Q: The target is a NADAR domain-containing protein from Clostridium botulinum: MNKNLEKKSKNILKLENLKGLKRIVYKGNYYKFNQNPALKKYLIEAKGLILVETSPYDKIWGIGLSEEDPRAWDSNQWLGTNWLGIVLTRLRDDLIKKEKI

The starting minibinder is: MLTAYERAEKRAIARAKRAGADRYTIVEFKDANGNTRYRFAMVRRNPDTGEQIIIIRFDTDSELVQ

Backbone model:
């Protein structure tokens, strides 16, 4: 009982920390892209594309594969969750909404 | 006599070829310190699924040391 509760508590805390990091990464990138019109346009022009962070060693923020691995071009073969790509996709979509009235 | 942009583009082309990308893009911007930097992306369409993936690199100079 206590071991299971402790394990659940550690998993909840880890998830809360990861959610906090996603929020921080979003916020930092929001600032960066809004202060750099060329970068903002660059991100908006990726509308409809799947944004990917390649990293052979980061399976949380990246896909766990290098850009030279052919599996990087097939989302069904990724080894990581691509959280950076997901955060940037949310940011891109938010920026597109702000440009449209 | 290549400009900084042309050197960055040459490296981006080579990197896109090694990755098997269909195309690339490159953008010039100023970083927080006011230095001119380049960012590039590589794009490929999966011919079986139609899925289009873009890989964006945020530090072209450090990624193109080769």
């Amino acid at each position: 009982m206590n071991k299971n509760l402790e394990k659940k508590s550690k998993n909840i805390l880890k998830l809360e920390n990861l959610k906090g990091l996603k929020r921080i990464v979003y916020k930092g990138n929001y600032y960066k892209f809004n202060q750099n019109p060329a970068l903002k346009k660059y991100l908006i022009e990726a509308k409809g594309l799947i944004l990917v962070e390649t990293s052979p060693y980061d399976k949380i923020w990246g896909i766990g594969l290098s850009e030279e691995d052919p599996r990087a071009w097939d989302s069904n073969q990724w080894l990581g969750t691509n959280w950076l790509g997901i955060v940037l996709t949310r940011l891109r979509d938010d920026l597109i909404k702000k440009e449209k009235i | 006599m290549l400009t900084a942009y042309e050197r960055a583009e040459k490296r981006a082309i080579a990197r896109a070829k090694r990755a098997g990308a269909d195309r690339y893009t490159i953008v010039e911007f100023k970083d927080a310190n006011g230095n001119t930097r380049y960012r590039f992306a590589m794009v490929r369409r999966n011919p079986d699924t139609g899925e289009q993936i873009i890989i964006i690199r945020f530090d072209t100079d450090s990624e193109l040391v080769q």

A: All structures and changes in binding here are computed predictions, unconfirmed by measurement.

Q: Consider the binder mutations Arg15Ile, Ile53Phe, Arg57Trp and Phe58Ile. Do they raise, lower or preserve predicted binding?

A: They lower it sharply, leaving no reliable pose. Both arginines formed salt bridges with target Glu67, and Arg57 also paired with target Glu53. Hydrophobic replacements cannot complement this acidic patch, a plausible cause, though Phe53 may also fit poorly where isoleucine sat against target Trp73.

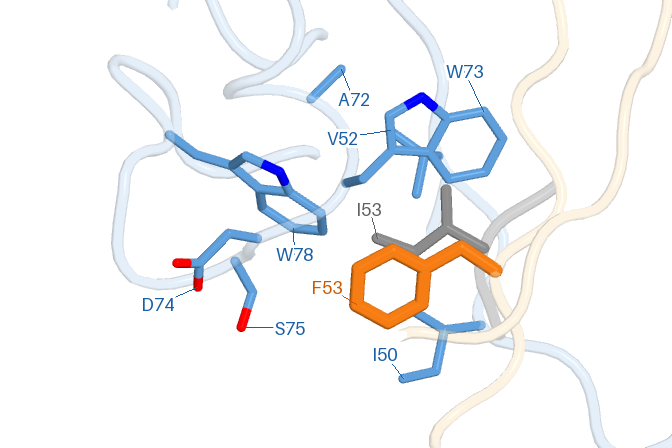
Ile53Phe near target Ile50, Val52, Trp73 and Trp78, with the old side chain gray, the new one orange and target residues blue. These views use one predicted model apiece and draw its polar contacts as dashes; the discussion ignores those that don't recur across predictions.

Q: Tell me if Glu28Arg, Phe40Leu and Ile54Asn compromise binding.

A: No, predicted binding is about the same. Positions 28 and 40 had little target contact to lose. Asn54 keeps the backbone pairing with target Ile50 and Val52 and adds a hydrogen bond to target Tyr42, perhaps offsetting those that binder Thr25 and Ala41 lose. The starting design remains the running best.

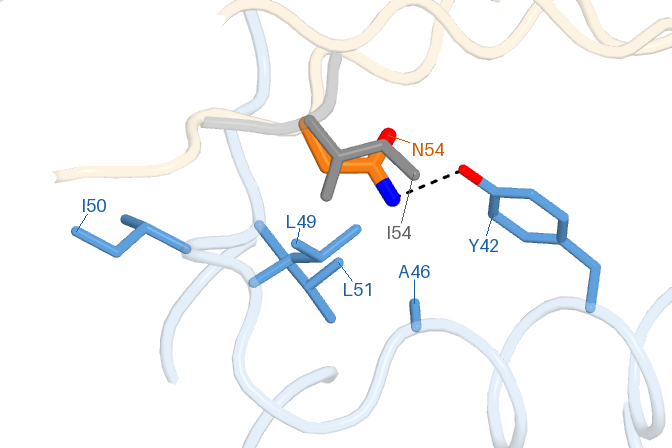
Ile54Asn beside target Tyr42, Leu49 and Leu51.

Q: Would the variant with Ala19Gly, Arg44Met, Gln52Asp and Phe58Leu be a stronger or weaker candidate?

A: Much weaker, it seems, with no dependable complex predicted. Ala19 and Arg44 both contacted target Trp73, while Gln52 lay against target Leu49. Glycine may loosen the binder's helix, and aspartate is a poor strand former, but neither effect is isolated.

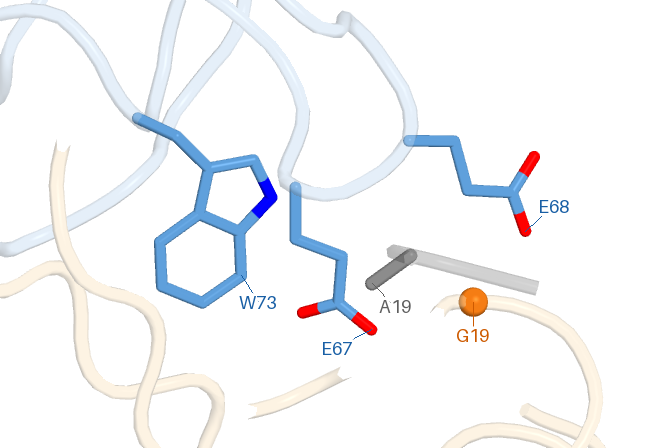
Ala19Gly near target Glu67, Glu68 and Trp73, with the variant laid onto the earlier design's pose.

Q: Sort Arg18His with Ile53Leu and Ile54Lys into one of three bins: stronger binder, weaker binder or no change.

A: Weaker binder, by a large predicted margin. His18 loses the salt bridge to target Glu68, while Leu53 keeps isoleucine's partners. Lys54 preserves the strand pairing but brings a charge against target Ala46, Leu49 and Leu51, where shedding water is probably costly. Binder Arg57 also loses its salt bridge to target Glu53.

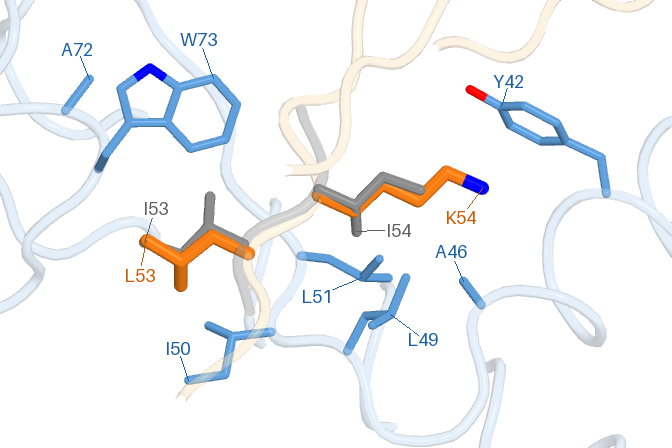
Ile54Lys and Ile53Leu near target Tyr42, Leu49, Leu51 and Trp73.

Q: Do Val43Ile, Ile54Met and Phe58Tyr compromise binding relative to the running best?

A: No, they are a predicted improvement and are carried forward. Ile43 still rests on target Leu49. Flexible, uncharged Met54 keeps isoleucine's hydrophobic contacts and also reaches target Tyr42. Tyr58 meets target Leu84, where phenylalanine had no steady partner. Fuller packing may explain the combined gain.

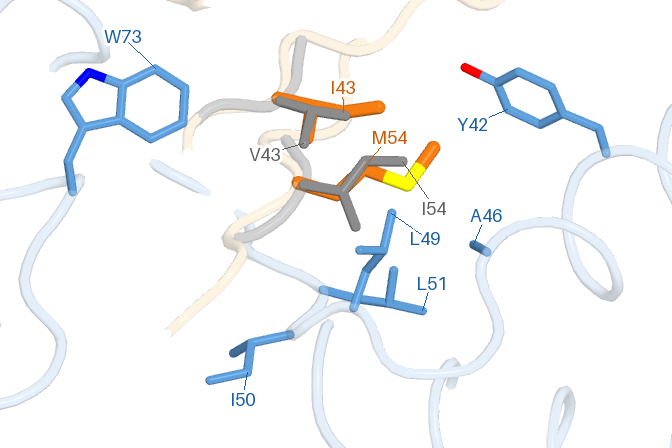
Ile54Met and Val43Ile beside target Tyr42, Ala46, Leu49 and Leu51.

Q: Does the variant with Phe29Val, Ile43Val and Ile56Val outperform the running best?

A: No, it is predicted to underperform. Val29 and Val43 still touch target Leu39 and Leu49, respectively, but Val56 loses the packing on target Leu51 and the backbone bond to target Val52. Shrinking these side chains together may loosen the fit.

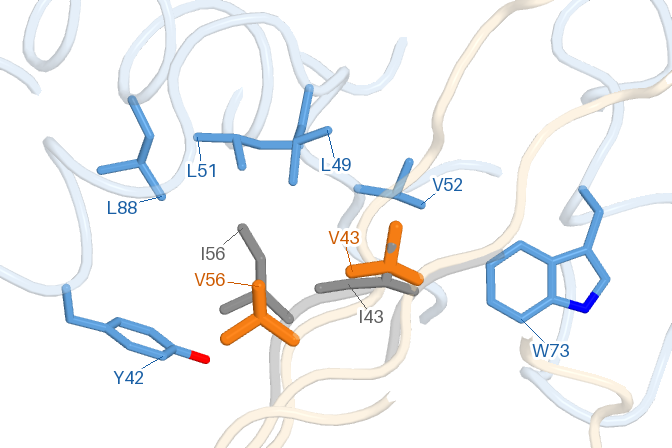
Ile56Val and Ile43Val near target Tyr42, Leu49, Leu51 and Val52.

Q: Consider Thr25Arg, Met42Ser, Ile55Leu and Tyr58Phe. Do they raise, lower or preserve binding?

A: They raise it in the prediction, giving a new running best. Leu55 adds target Ala72 to its partners, and the restored Phe58 now nestles against target Phe33, Leu84 and Leu88. That hydrophobic packing may outweigh the losses: Arg25 gives up threonine's hydrogen bond to target Tyr42, and Ser42 keeps target Trp73 but no longer reaches target Glu67.

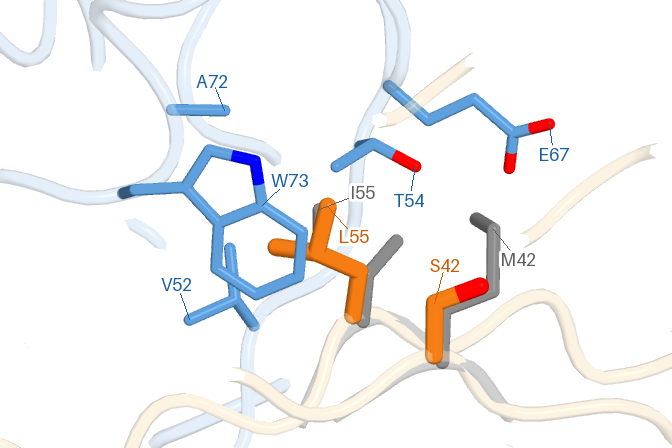
Ile55Leu and Met42Ser near target Val52, Glu67, Ala72 and Trp73.

Q: Tell me if Arg15Phe and Ala21Leu compromise binding.

A: Yes, predicted binding is severely compromised, and no credible pose emerges. Phe15 cannot replace the helix's salt bridge to target Glu67. Loop residue Ala21 already sat against target Trp73, so leucine may crowd it. Either could be responsible.

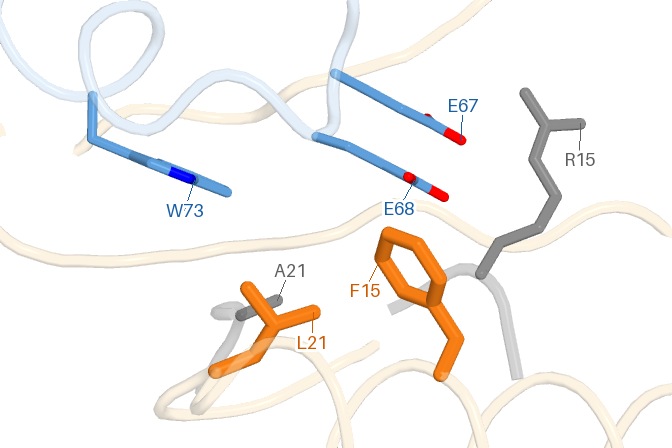
Arg15Phe and Ala21Leu near target Glu67, Glu68 and Trp73.

Q: Would the variant with Phe29Leu and Leu55Phe be a stronger or weaker candidate?

A: Far weaker, the prediction suggests. Position 29 moves from target Asn36 and Leu39 to target Phe33 and Leu88. Phe55 keeps leucine's partners, but binder Arg15 loses its salt bridge and Arg18 its packing on target Glu68. The larger ring may push the helix away, though position 29 could also shift the pose.

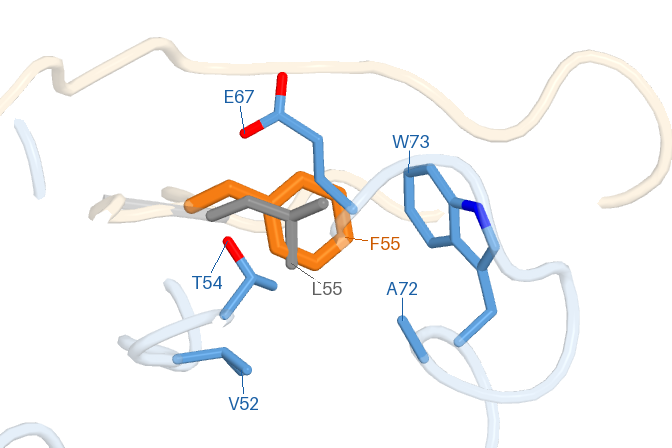
Leu55Phe among target Val52, Thr54, Glu67, Ala72 and Trp73.

Q: Sort Ala21Pro with Glu28Ala, Arg44His and Ile56Val: stronger binder, weaker binder or no change?

A: A much weaker predicted binder, without a trustworthy pose. Ala21 and Arg44 both leaned on target Trp73, and Ile56 paired with the backbone of target Val52. Proline's rigidity or histidine's shorter reach might disturb the tryptophan contact, but the cause is unresolved.

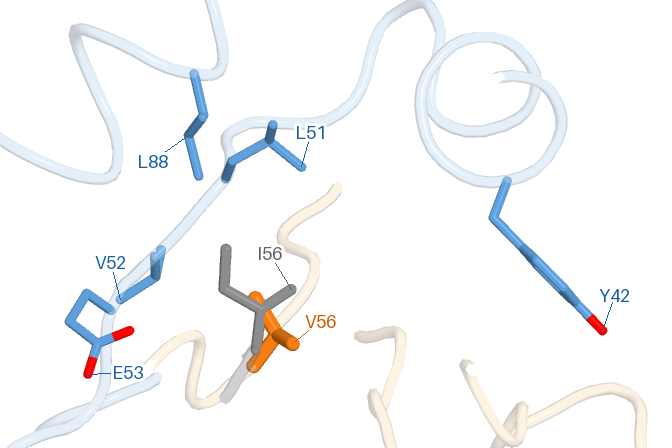
Ile56Val near target Tyr42, Leu51 and Val52.

Q: Do Arg25Asn, Asn35Arg, Ile43Ser and Gln52Arg compromise binding relative to the running best?

A: Yes, they are predicted to. Small, polar Ser43 abandons the packing on target Leu49, a likely cost, and neighbouring Ser42 loses target Trp73. Arg52 keeps glutamine's contacts, Asn25 settles against target Tyr42, and position 35 stays off the interface.

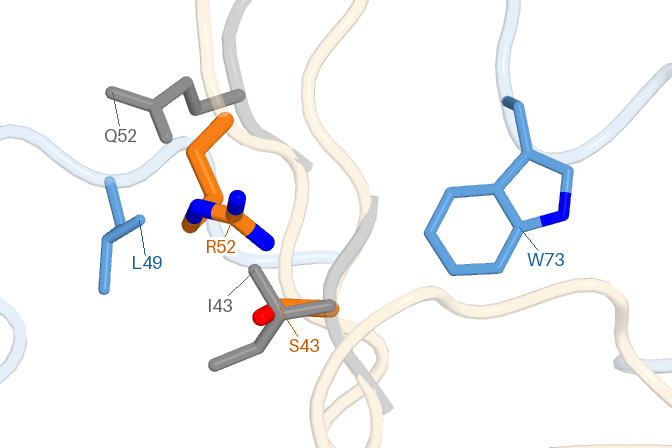
Gln52Arg and Ile43Ser near target Leu49 and Trp73.

Q: Does the variant with Arg39Met and Ile56Ser outperform the running best?

A: Yes, it is predicted to outperform, and it becomes the running best. Met39 removes a positive charge close to target Lys32 and packs on target Leu39 as well as Tyr42. Ser56 donates or accepts a hydrogen bond with that tyrosine, and its backbone pairing extends from target Val52 to Thr54. Reduced repulsion and longer strand pairing could both contribute.

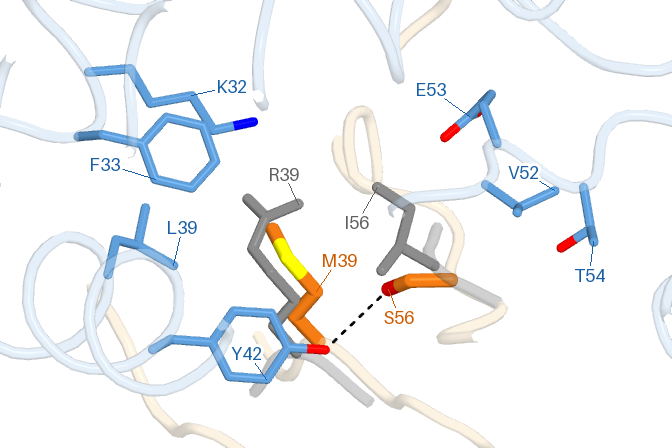
Ile56Ser and Arg39Met near target Lys32, Leu39, Tyr42 and Thr54.

Q: Consider Glu51Arg, Gln52Met, Ser56Gly and Arg57Lys. Do they raise, lower or preserve binding?

A: They roughly preserve predicted binding, so the running best stands. Positions 51 and 52 keep their contacts. Gly56 loses the hydrogen bond to target Tyr42 but retains the backbone pairing, suggesting that the pairing matters more. Lys57 loses the salt bridge to target Glu53, yet stays positive and still bonds to the backbone of target Thr54.

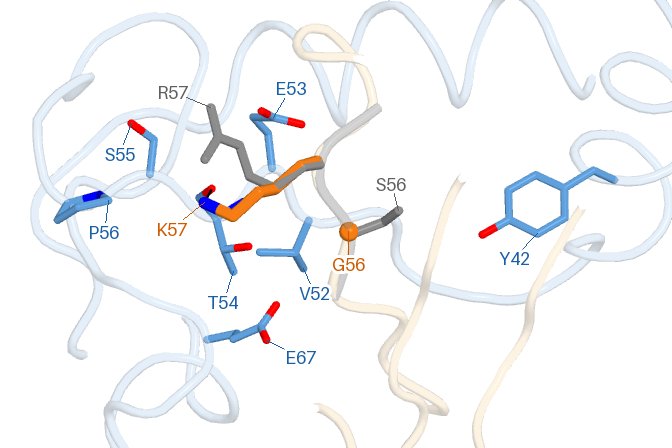
Ser56Gly and Arg57Lys near target Tyr42, Glu53 and Thr54.

Q: Tell me if Arg15His, Glu51Phe and Arg57Thr compromise binding.

A: Yes, predicted binding is compromised. His15 touches target Glu67 without a salt bridge, and short Thr57 only grazes target Glu53 and Thr54. Phe51 still lies on target Ile50. Losing both positive charges probably outweighs a new salt bridge from binder Arg25 to target Glu45.

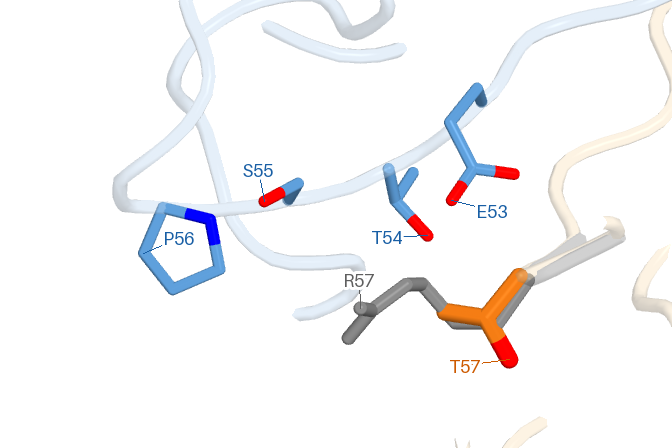
Arg57Thr beside target Glu53, Thr54, Ser55 and Pro56.

Q: Would the variant with Arg25Ile, Ile53Trp, Arg57Tyr and Leu64Ile be a stronger or weaker candidate?

A: Much weaker, according to the prediction. Tyr57 forfeits arginine's bonds to target Glu53 and Thr54, and Ile25 trades a hydrogen bond to the backbone of target Glu45 for packing on target Tyr42. Trp53 reaches target Trp78, apparently without compensating, and position 64 has no steady contact. Lost polar anchoring is a plausible explanation.

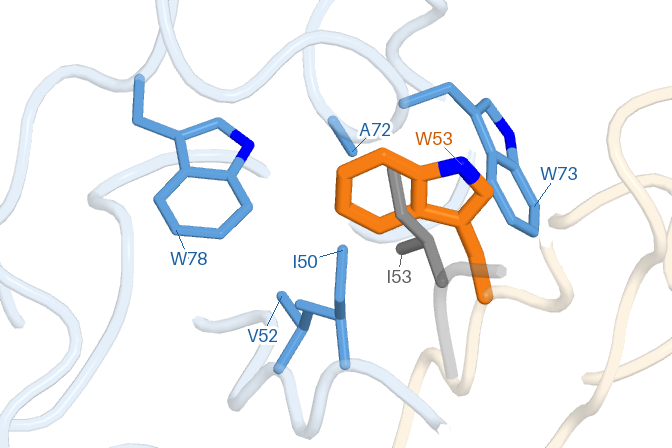
Ile53Trp near target Ile50, Trp73 and Trp78.

Q: Sort Arg18Gln with Val27Ile, Phe40Tyr and Ile53Ala: stronger binder, weaker binder or no change?

A: Essentially no predicted change, so these are not kept. Gln18 loses the salt bridge to target Glu68, and Ala53 keeps target Trp73 but loses Ile50. Ile27 shifts from target Ala38 to Leu39, while Tyr40 retains its backbone bond to target Tyr42. A salt bridge from binder Arg25 to target Glu45 may balance the losses.

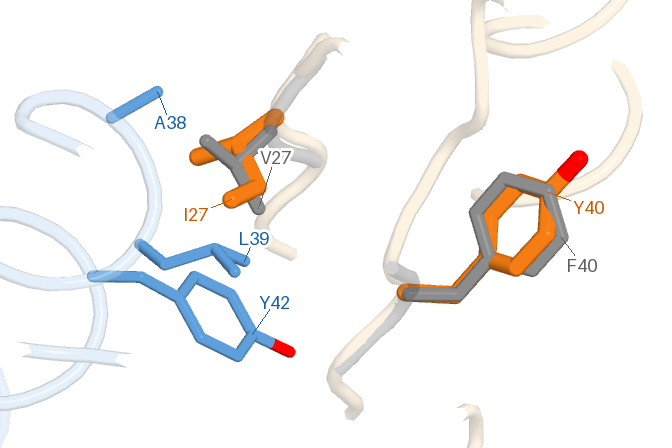
Val27Ile and Phe40Tyr beside target Ala38, Leu39 and Tyr42.

Q: Which design is best overall?

A: The variant that added Arg39Met and Ile56Ser, which also carries Thr25Arg, Met42Ser, Val43Ile, Ile54Met and Ile55Leu. It is predicted to bind far better than the start, with a confidently modelled interface.

Its sequence is: MLTAYERAEKRAIARAKRAGADRYRIVEFKDANGNTRYMFASIRRNPDTGEQIMLSRFDTDSELVQ

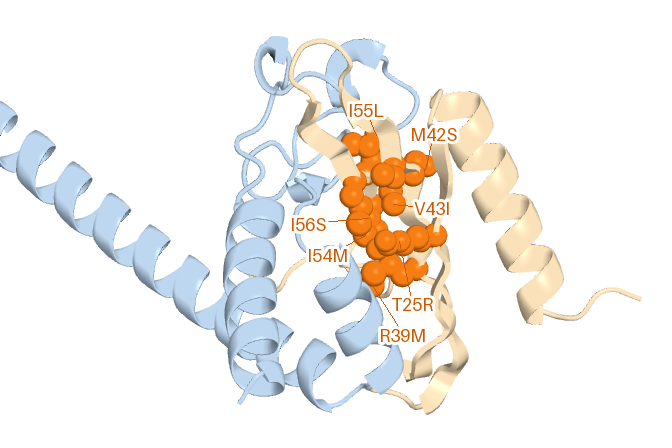
The whole final complex, with the target pale blue, the binder pale orange and side chains that differ from the start as orange spheres.

Q: What does this target want from a binder?

A: The predictions favor a strand whose positions 52, 54 and 56 pair with the backbone of target Ile50, Val52 and Thr54, with a small serine or glycine at 56. Around it they favor hydrophobic packing: binder Ile43 and Met54 on target Leu49, Leu55 by target Trp73, Phe29 and Met39 on target Leu39, and Phe58 against target Tyr42, Leu51 and Leu88. They also favor Arg15 facing target Glu67, and arginine or lysine at 57 near target Glu53.

They disfavor removing those positive charges, placing one at 54 or near target Lys32, shrinking position 43, and replacing Ala19, Ala21 or Arg44 around target Trp73. Aromatic rings at 53 or 55 also appear only in poorly predicted variants. Since mutations always came in groups, each single-position preference remains an inference.